Interviewer: How does a small protein grip a largely helical surface that mixes nonpolar side chains with charged ones? It has to displace water without leaving buried charges unpaired. That is the problem posed by the Tox-REase-2 domain-containing protein from Streptomyces bathyalis.

The target sequence, possibly a single domain, is: MRVSGSPEYGVHIPRGISASNRLMVDGMRDRDGMAVEAKYVKNEGRDCYRTVDELRRAHHGESRRDFMFEKDREELVKYQAAVQHPGNSEMRGVETVTNYRDAVPYWRVMMAAYGIKGYSRYVP

The starting minibinder is: MITREELIDYLEDSERAEAIIREFFESRGKDLDDPDLFYVDTPDGPREMSFGEFLELAFDLLDYIEEEIRRRQ

A model of the two together, with the target as the first chain:
């Protein structure tokens, strides 16, 4: 269950990938071990470039959003490290939750490409 | 060419999404449960995938999923 507007949950990560040994996630769901991460888009997705279409443009060197994808990749490194960390033995994966349906495939593909188990889900 | 709606509908089922993704990695000789999945073997030892390699993998995965959706039509 995602905790709306409430305190973040800290999970372990190695210091080498961050200045901190903790990564704060928005929620932790006990029944399936999913760390829940909210990926809400302001303006209801009108200017969201986190889409498979924009990934295709980046693949062909035609996107002006490469810095955004690289920043997302840096965050994904932390998720992957958290799922593997022995101190987080009850964490099974990451669920990204978004208010923009077109971003669902983006997050699912990005997580999968980085070896992160979990889901991407649309919640209005 | 598949639609965005078809892609989203296919991926909303978490078991189905994990199964096709696992199948993709297995077809490349990779195990989705391997903690070193994003490392690349080089003559000088393993290193993290570059940003370009990451994008290429993401694109290949997307194509694999889209091909599977087409087979279902």
């Amino acid at each position: 269950m995602r905790v709306s507007g409430s305190p973040e949950y800290g999970v372990h990560i190695p210091r080498g990938i961050s200045a901190s040994n903790r990564l704060m996630v928005d929620g932790m769901r006990d029944r399936d071990g999913m760390a829940v991460e909210a990926k809400y888009v302001k303006n209801e997705g009108r200017d969201c470039y986190r889409t498979v279409d924009e990934l295709r443009r980046a693949h062909h060197g035609e996107s002006r959003r490469d810095f955004m994808f690289e920043k997302d990749r840096e965050e994904l490194v932390k998720y992957q490290a958290a799922v593997q960390h022995p101190g987080n033995s009850e964490m099974r994966g990451v669920e990204t939750v978004t208010n923009y349906r077109d971003a669902v495939p983006y997050w699912r593909v990005m997580m999968a490409a980085y070896g992160i188990k979990g889901y991407s889900r649309y919640v209005p | 060419m598949i639609t965005r709606e078809e892609l989203i509908d296919y991926l909303e089922d978490s078991e189905r999404a994990e199964a096709i993704i696992r199948e993709f990695f297995e077809s490349r000789g990779k195990d989705l449960d391997d903690p070193d999945l994003f490392y690349v073997d080089t003559p000088d030892g393993p290193r993290e995938m570059s940003f370009g390699e990451f994008l290429e993998l993401a694109f290949d995965l997307l194509d694999y999923i889209e091909e599977e959706i087409r087979r279902r039509q």

Designer: The structures and binding changes all come from computational prediction, not measurement. Each mutant is made from, and compared with, the best design so far, the incumbent.

Interviewer: What does p.Leu55Ser do in the binder's third helix?

Designer: Leu55 has no assignable partners, because the starting design has no reliable bound position. The substitution is predicted to be neutral and is dropped. Serine finds no consistent contact.

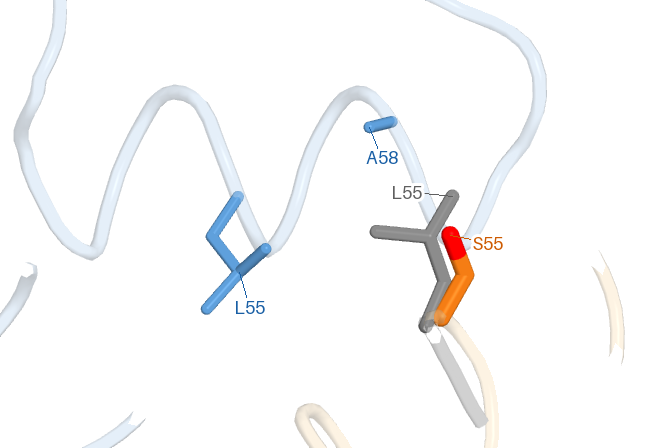
Binder p.Leu55Ser near target Leu55 and Ala58, with the old side chain gray, the new one orange and target residues blue. The close-ups each come from a single predicted structure, whose polar contacts are dashed; a bond that most other predictions lack is treated as absent in the text.

Interviewer: And p.Glu56Gln/p.Ala58Met, in the same helix?

Designer: Again the original contacts are uncertain. Predicted binding is about the same, so the starting design stays. Met58 lies against target Val109, Met110 and Ala113, and Gln56 grazes target His59, without evident benefit.

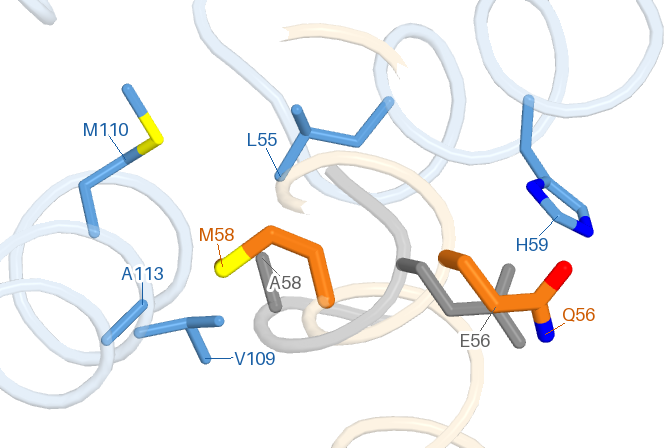
Binder p.Glu56Gln/p.Ala58Met with target His59, Val109, Met110 and Ala113.

Interviewer: What about p.Leu32Phe?

Designer: This loop leucine also lacks defined partners. The mutant is a far better predicted binder and becomes the incumbent. Phe32 rests on target Ala112, Gly115 and Lys117. Alanine and glycine leave backbone accessible, and a broad, flat ring may cover that surface well enough to anchor the binder.

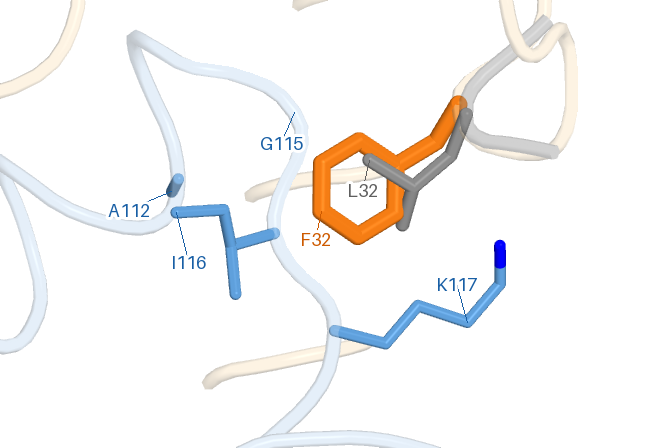
Binder p.Leu32Phe with target Ala112, Gly115 and Lys117.

Interviewer: How does p.Arg4Lys/p.Ser50Gly fare?

Designer: Arg4, in the first helix, forms salt bridges with target Asp53 and Asp102, while loop residue Ser50 brushes target Arg73. Predicted binding is stronger, and both substitutions are kept. Lys4 retains both bridges and also nestles against Asp102. Gly50 remains marginal, and binder Pro35 loses its packing against target Gln84. Either the lysine's fit or a more flexible loop could be responsible.

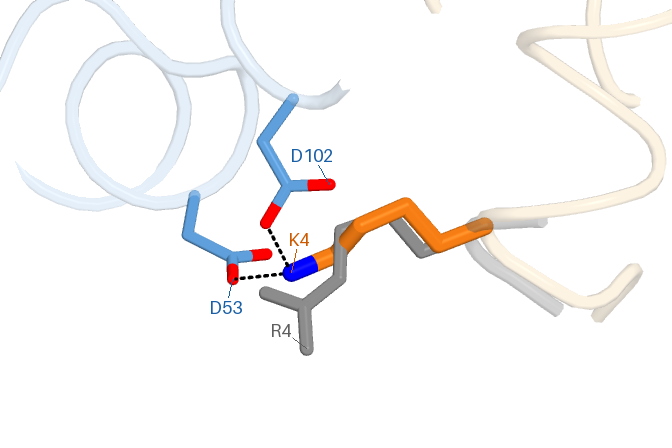
Binder p.Arg4Lys with target Asp53 and Asp102.

Interviewer: What happens with p.Glu12Trp/p.Asp33Glu?

Designer: Glu12, in the first helix, pairs with target Arg101 and hydrogen-bonds to the backbone of target Tyr122. Loop residue Asp33 packs and pairs with target Lys117. Predicted binding is much weaker, so the incumbent stands. Trp12 touches the same partners without the polar bonds, Glu33 keeps only the bridge, and binder Phe32 loses target Ala112. Losing Glu12's bonds is a plausible cause, though the substitutions are not separated.

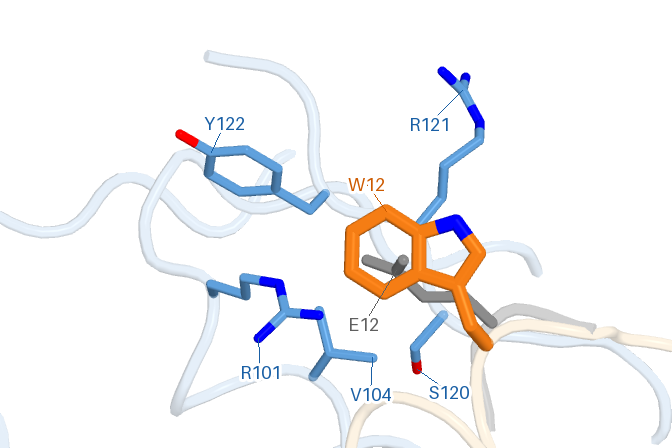
Binder p.Glu12Trp with target Arg101, Val104 and Tyr122.

Interviewer: And p.Phe51Leu?

Designer: Phe51, in the third helix, sits against target Asp66, Phe69, Glu70 and Arg73. The substitution is predicted to be neutral and is not kept. Leucine holds all those partners except Arg73, suggesting that an aromatic ring is dispensable here.

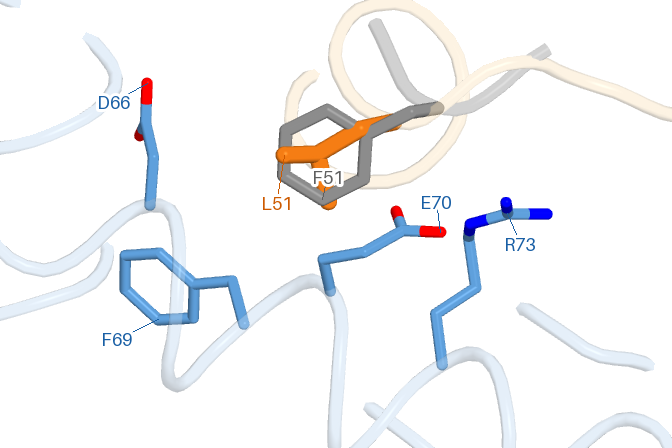
Binder p.Phe51Leu with target Asp66, Phe69, Glu70 and Arg73.

Interviewer: What does p.Met49Arg do?

Designer: Loop residue Met49 leans on target Tyr114, and its backbone hydrogen-bonds to target Arg73. Predicted binding is essentially unchanged, and methionine stays. Arginine makes no stable contact, but gains elsewhere may compensate, including binder Phe38 against target Gly115 and binder Phe59 against target Leu55.

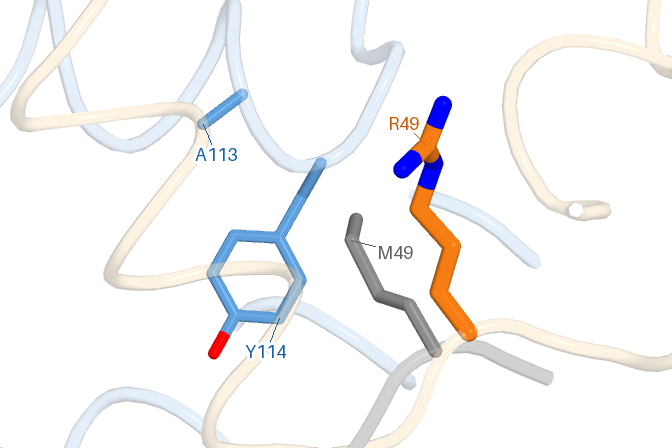
Binder p.Met49Arg with target Ala113 and Tyr114.

Interviewer: What about p.Ile21Arg, in the second helix?

Designer: Ile21 covers target Ala112. The mutant is a far poorer predicted binder and is discarded. It no longer has a dependable placement, so its contacts cannot be read. A long, charged side chain probably suits this nonpolar spot badly.

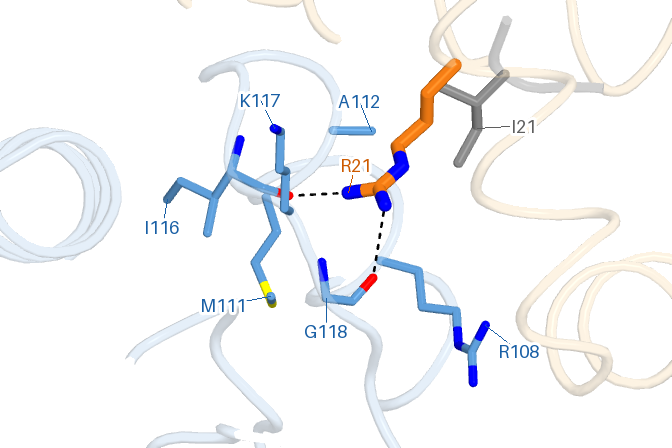
Binder p.Ile21Arg with target Arg108, Ala112 and Lys117.

Interviewer: How about p.Leu62Tyr?

Designer: Leu62, in the third helix, fits against target Val52, Arg56 and Val109. The substitution is predicted to weaken binding, so leucine stays. Tyrosine keeps the valines but loses Arg56, and binder Leu7 loses target Val52. The larger, stiffer side chain may disturb neighboring packing.

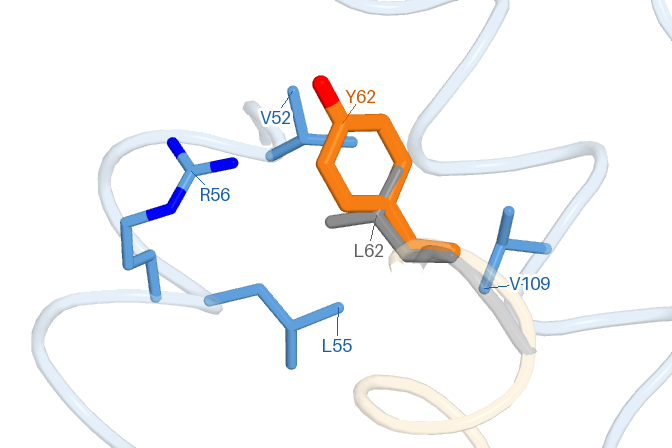
Binder p.Leu62Tyr with target Val52, Arg56 and Val109.

Interviewer: And p.Ser14Gly/p.Phe32Leu?

Designer: Ser14, in the second helix, contacts target Tyr119. Phe32 covers target Ala112 and Gly115, with a backbone hydrogen bond to target Lys117. The pair is predicted to be deleterious and is dropped. Gly14 only skims Tyr119, as Leu32 does Lys117. That agrees with phenylalanine's earlier benefit, though losing serine may contribute.

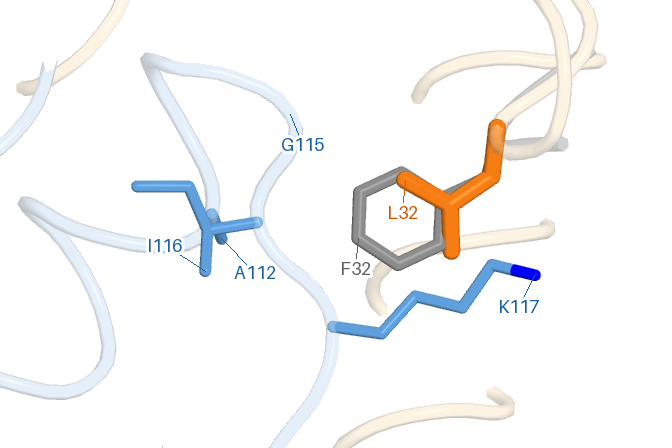
Binder p.Phe32Leu with target Ala112, Gly115 and Lys117.

Interviewer: What comes of p.Phe51Trp?

Designer: Phe51 still meets target Asp66, Phe69, Glu70 and Arg73. Predicted binding is much weaker, and phenylalanine remains. Tryptophan loses Asp66, binder Glu48 and Met49 lose contacts with target Tyr114, and binder Phe54 loses target Arg73. Since leucine is tolerated, excess bulk displacing the neighbors seems the likely problem.

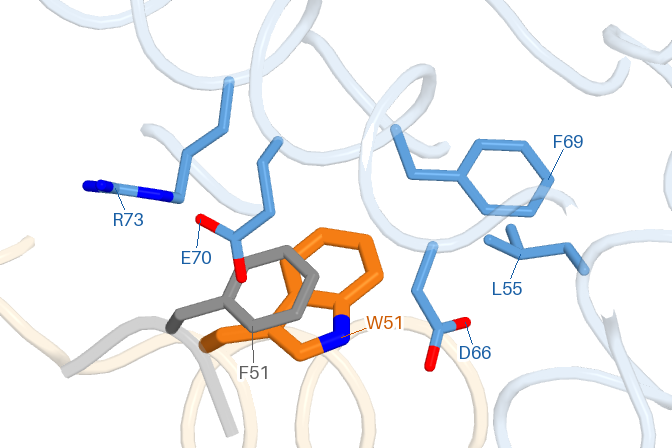
Binder p.Phe51Trp with target Asp66, Phe69, Glu70 and Arg73.

Interviewer: What about p.Ala17Gly/p.Glu18Asp?

Designer: Both second-helix residues scarcely reach target Arg108. The pair is predicted to be beneficial and is carried forward. The shorter replacements remain just as peripheral. Farther away, binder Phe59 gains target Leu55 and Ala58 while other contacts disappear, so the contacts offer no clear explanation.

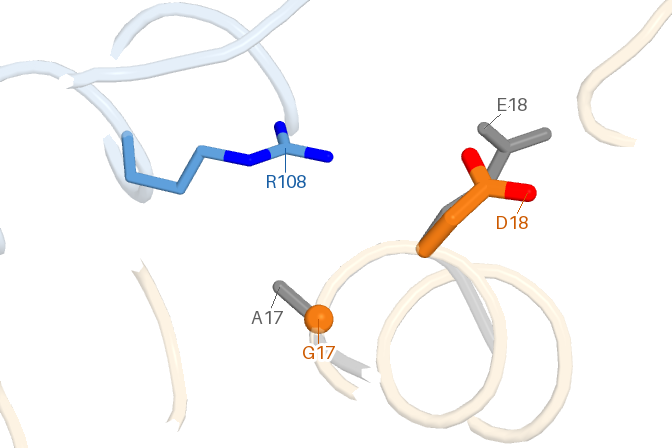
Binder p.Ala17Gly/p.Glu18Asp with target Arg108.

Interviewer: What happens with p.Lys4Gln/p.Gly50Pro?

Designer: Lys4 forms salt bridges with target Asp53 and Asp102 and lies against the latter, while Gly50 just reaches target Arg73. Predicted binding is much weaker, and neither substitution is kept. Uncharged Gln4 loses both bridges and only grazes target Val52 and Asp102, while Pro50 stays marginal. Leaving the aspartates without their positive partner is a likely cost, though proline may also constrain the loop.

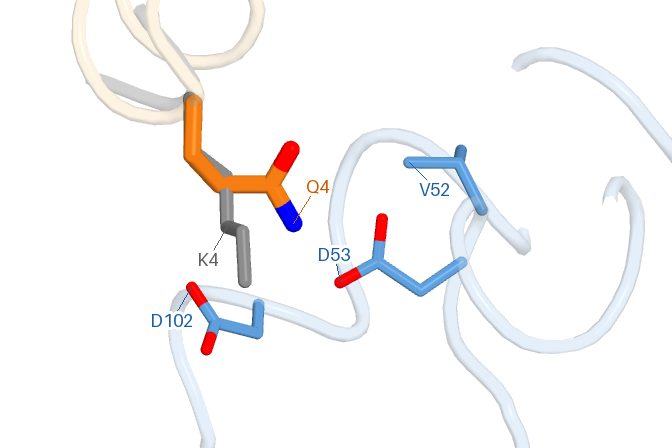
Binder p.Lys4Gln with target Val52, Asp53 and Asp102.

Interviewer: And p.Tyr39Lys, in the first strand?

Designer: Tyr39 has no persistent partner on the target. The mutant is a better predicted binder and becomes the incumbent. Lys39 has no partner either, but binder Glu48 gains packing against target Tyr114, and binder Phe51 regains target Asp66. The effect is presumably indirect.

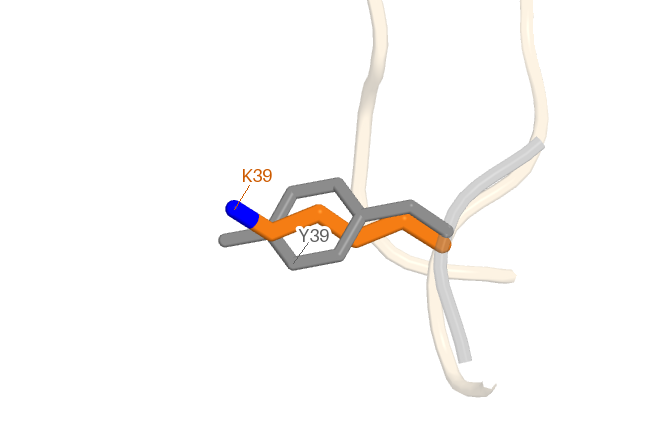
Binder p.Tyr39Lys, with no target residue near enough to draw.

Interviewer: What does p.Phe54Leu do?

Designer: Phe54, in the third helix, reaches target Arg73, Leu76, Met110, Ala113 and Tyr114. The substitution is predicted to weaken binding greatly and is rejected. Leucine retains only Tyr114, and binder Glu48 loses its hold on that tyrosine. This pocket apparently needs the ring's full breadth.

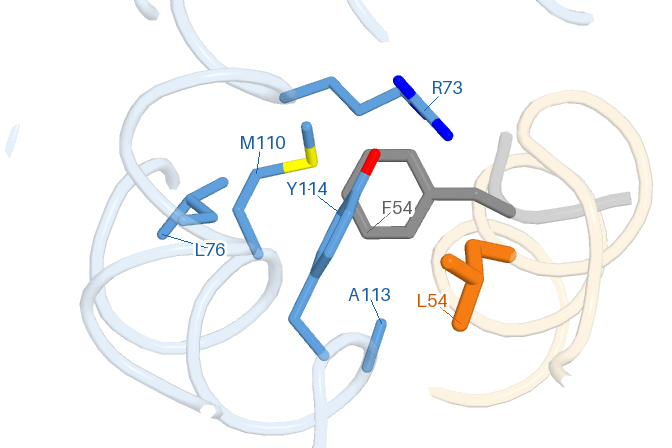
Binder p.Phe54Leu with target Arg73, Leu76, Met110, Ala113 and Tyr114.

Interviewer: How does p.Phe59Ser fare?

Designer: Phe59, along the same helix, lies across target Leu55, Ala58 and His59. Predicted binding is weaker, so the incumbent stands. Serine keeps only His59, adding a hydrogen bond to it. Even with a new salt bridge from binder Asp18 to target Arg108, that seems insufficient to replace the nonpolar coverage.

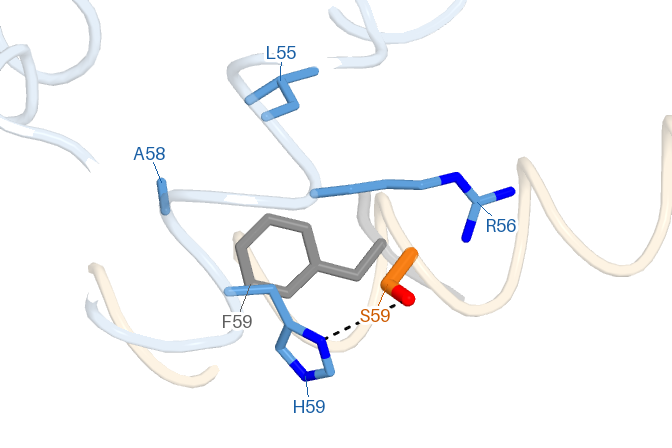
Binder p.Phe59Ser with target Leu55, Ala58 and His59.

Interviewer: What does p.Met49Arg do in the present incumbent?

Designer: Met49 still touches target Tyr114 and bonds through its backbone to target Arg73. This time the mutant is a poorer predicted binder, and it is dropped. Arg49 keeps the backbone bond but leaves Tyr114, and binder Glu48 loses both packing and hydrogen bonding there. Those Glu48 losses do not occur in the earlier, neutral case, which may explain the difference.

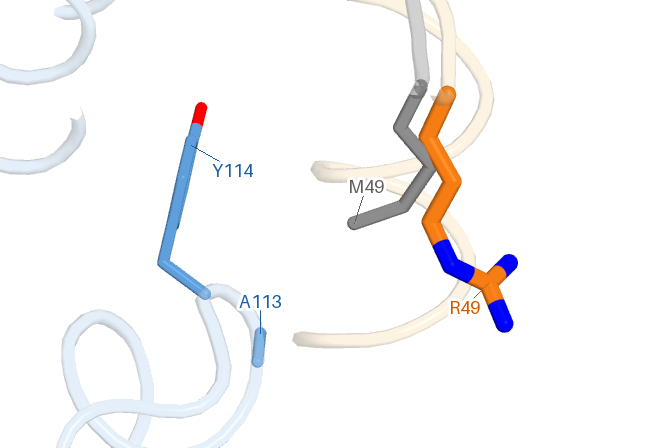
Binder p.Met49Arg beside target Ala113 and Tyr114.

Interviewer: And p.Phe25Tyr/p.Met49Arg?

Designer: Phe25, in the second helix, rests on target Ala112, and Met49 has the same partners as before. The pair is predicted to be deleterious and is not kept. Tyr25 hydrogen-bonds to the backbone of Ala112, Arg49 again misses target Tyr114, and binder Phe59 loses target Leu55 and Ala58. Arginine alone weakens predicted binding in this incumbent, so the tyrosine's own effect is unresolved.

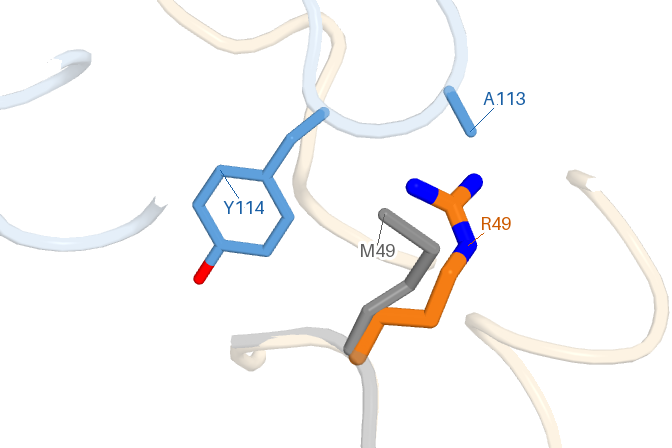
Binder p.Met49Arg in the double mutant, with target Ala113 and Tyr114.

Interviewer: Which design comes out best overall?

Designer: The one carrying p.Arg4Lys/p.Ala17Gly/p.Glu18Asp/p.Leu32Phe/p.Tyr39Lys/p.Ser50Gly. It is a far better predicted binder than the start, with a confidently modelled interface.

Its sequence is: MITKEELIDYLEDSERGDAIIREFFESRGKDFDDPDLFKVDTPDGPREMGFGEFLELAFDLLDYIEEEIRRRQ

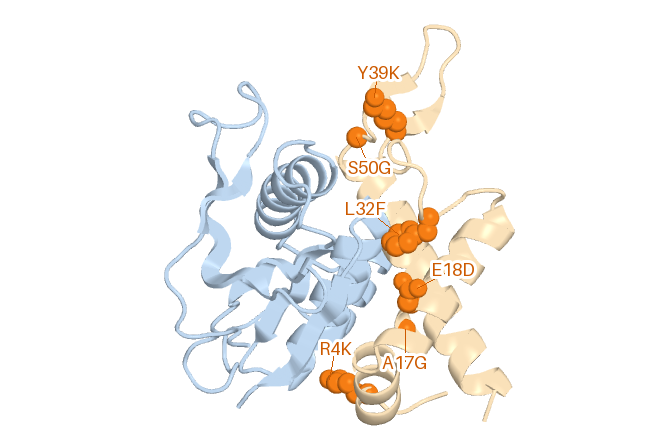
The whole final complex, with the target pale blue, the binder pale orange and side chains that differ from the start as orange spheres.

Interviewer: So what does this target want from a binder?

Designer: The predictions favor close nonpolar coverage of the target stretch from Val109 to Gly115. On the binder, that means phenylalanine over leucine at positions 32 and 54, and a nonpolar residue such as isoleucine at 21. Beside that patch, they favor binder Phe59, Leu62 and Met49, with phenylalanine or leucine at 51.

They also favor complementary charges, with binder Lys4 between target Asp53 and Asp102 and binder Glu12 against target Arg101, although that evidence comes from paired substitutions. They argue against arginine at binder position 21 or, in the later background, 49, against extra bulk at 51 or 62, and against trading the ring at 59 for a small polar side chain.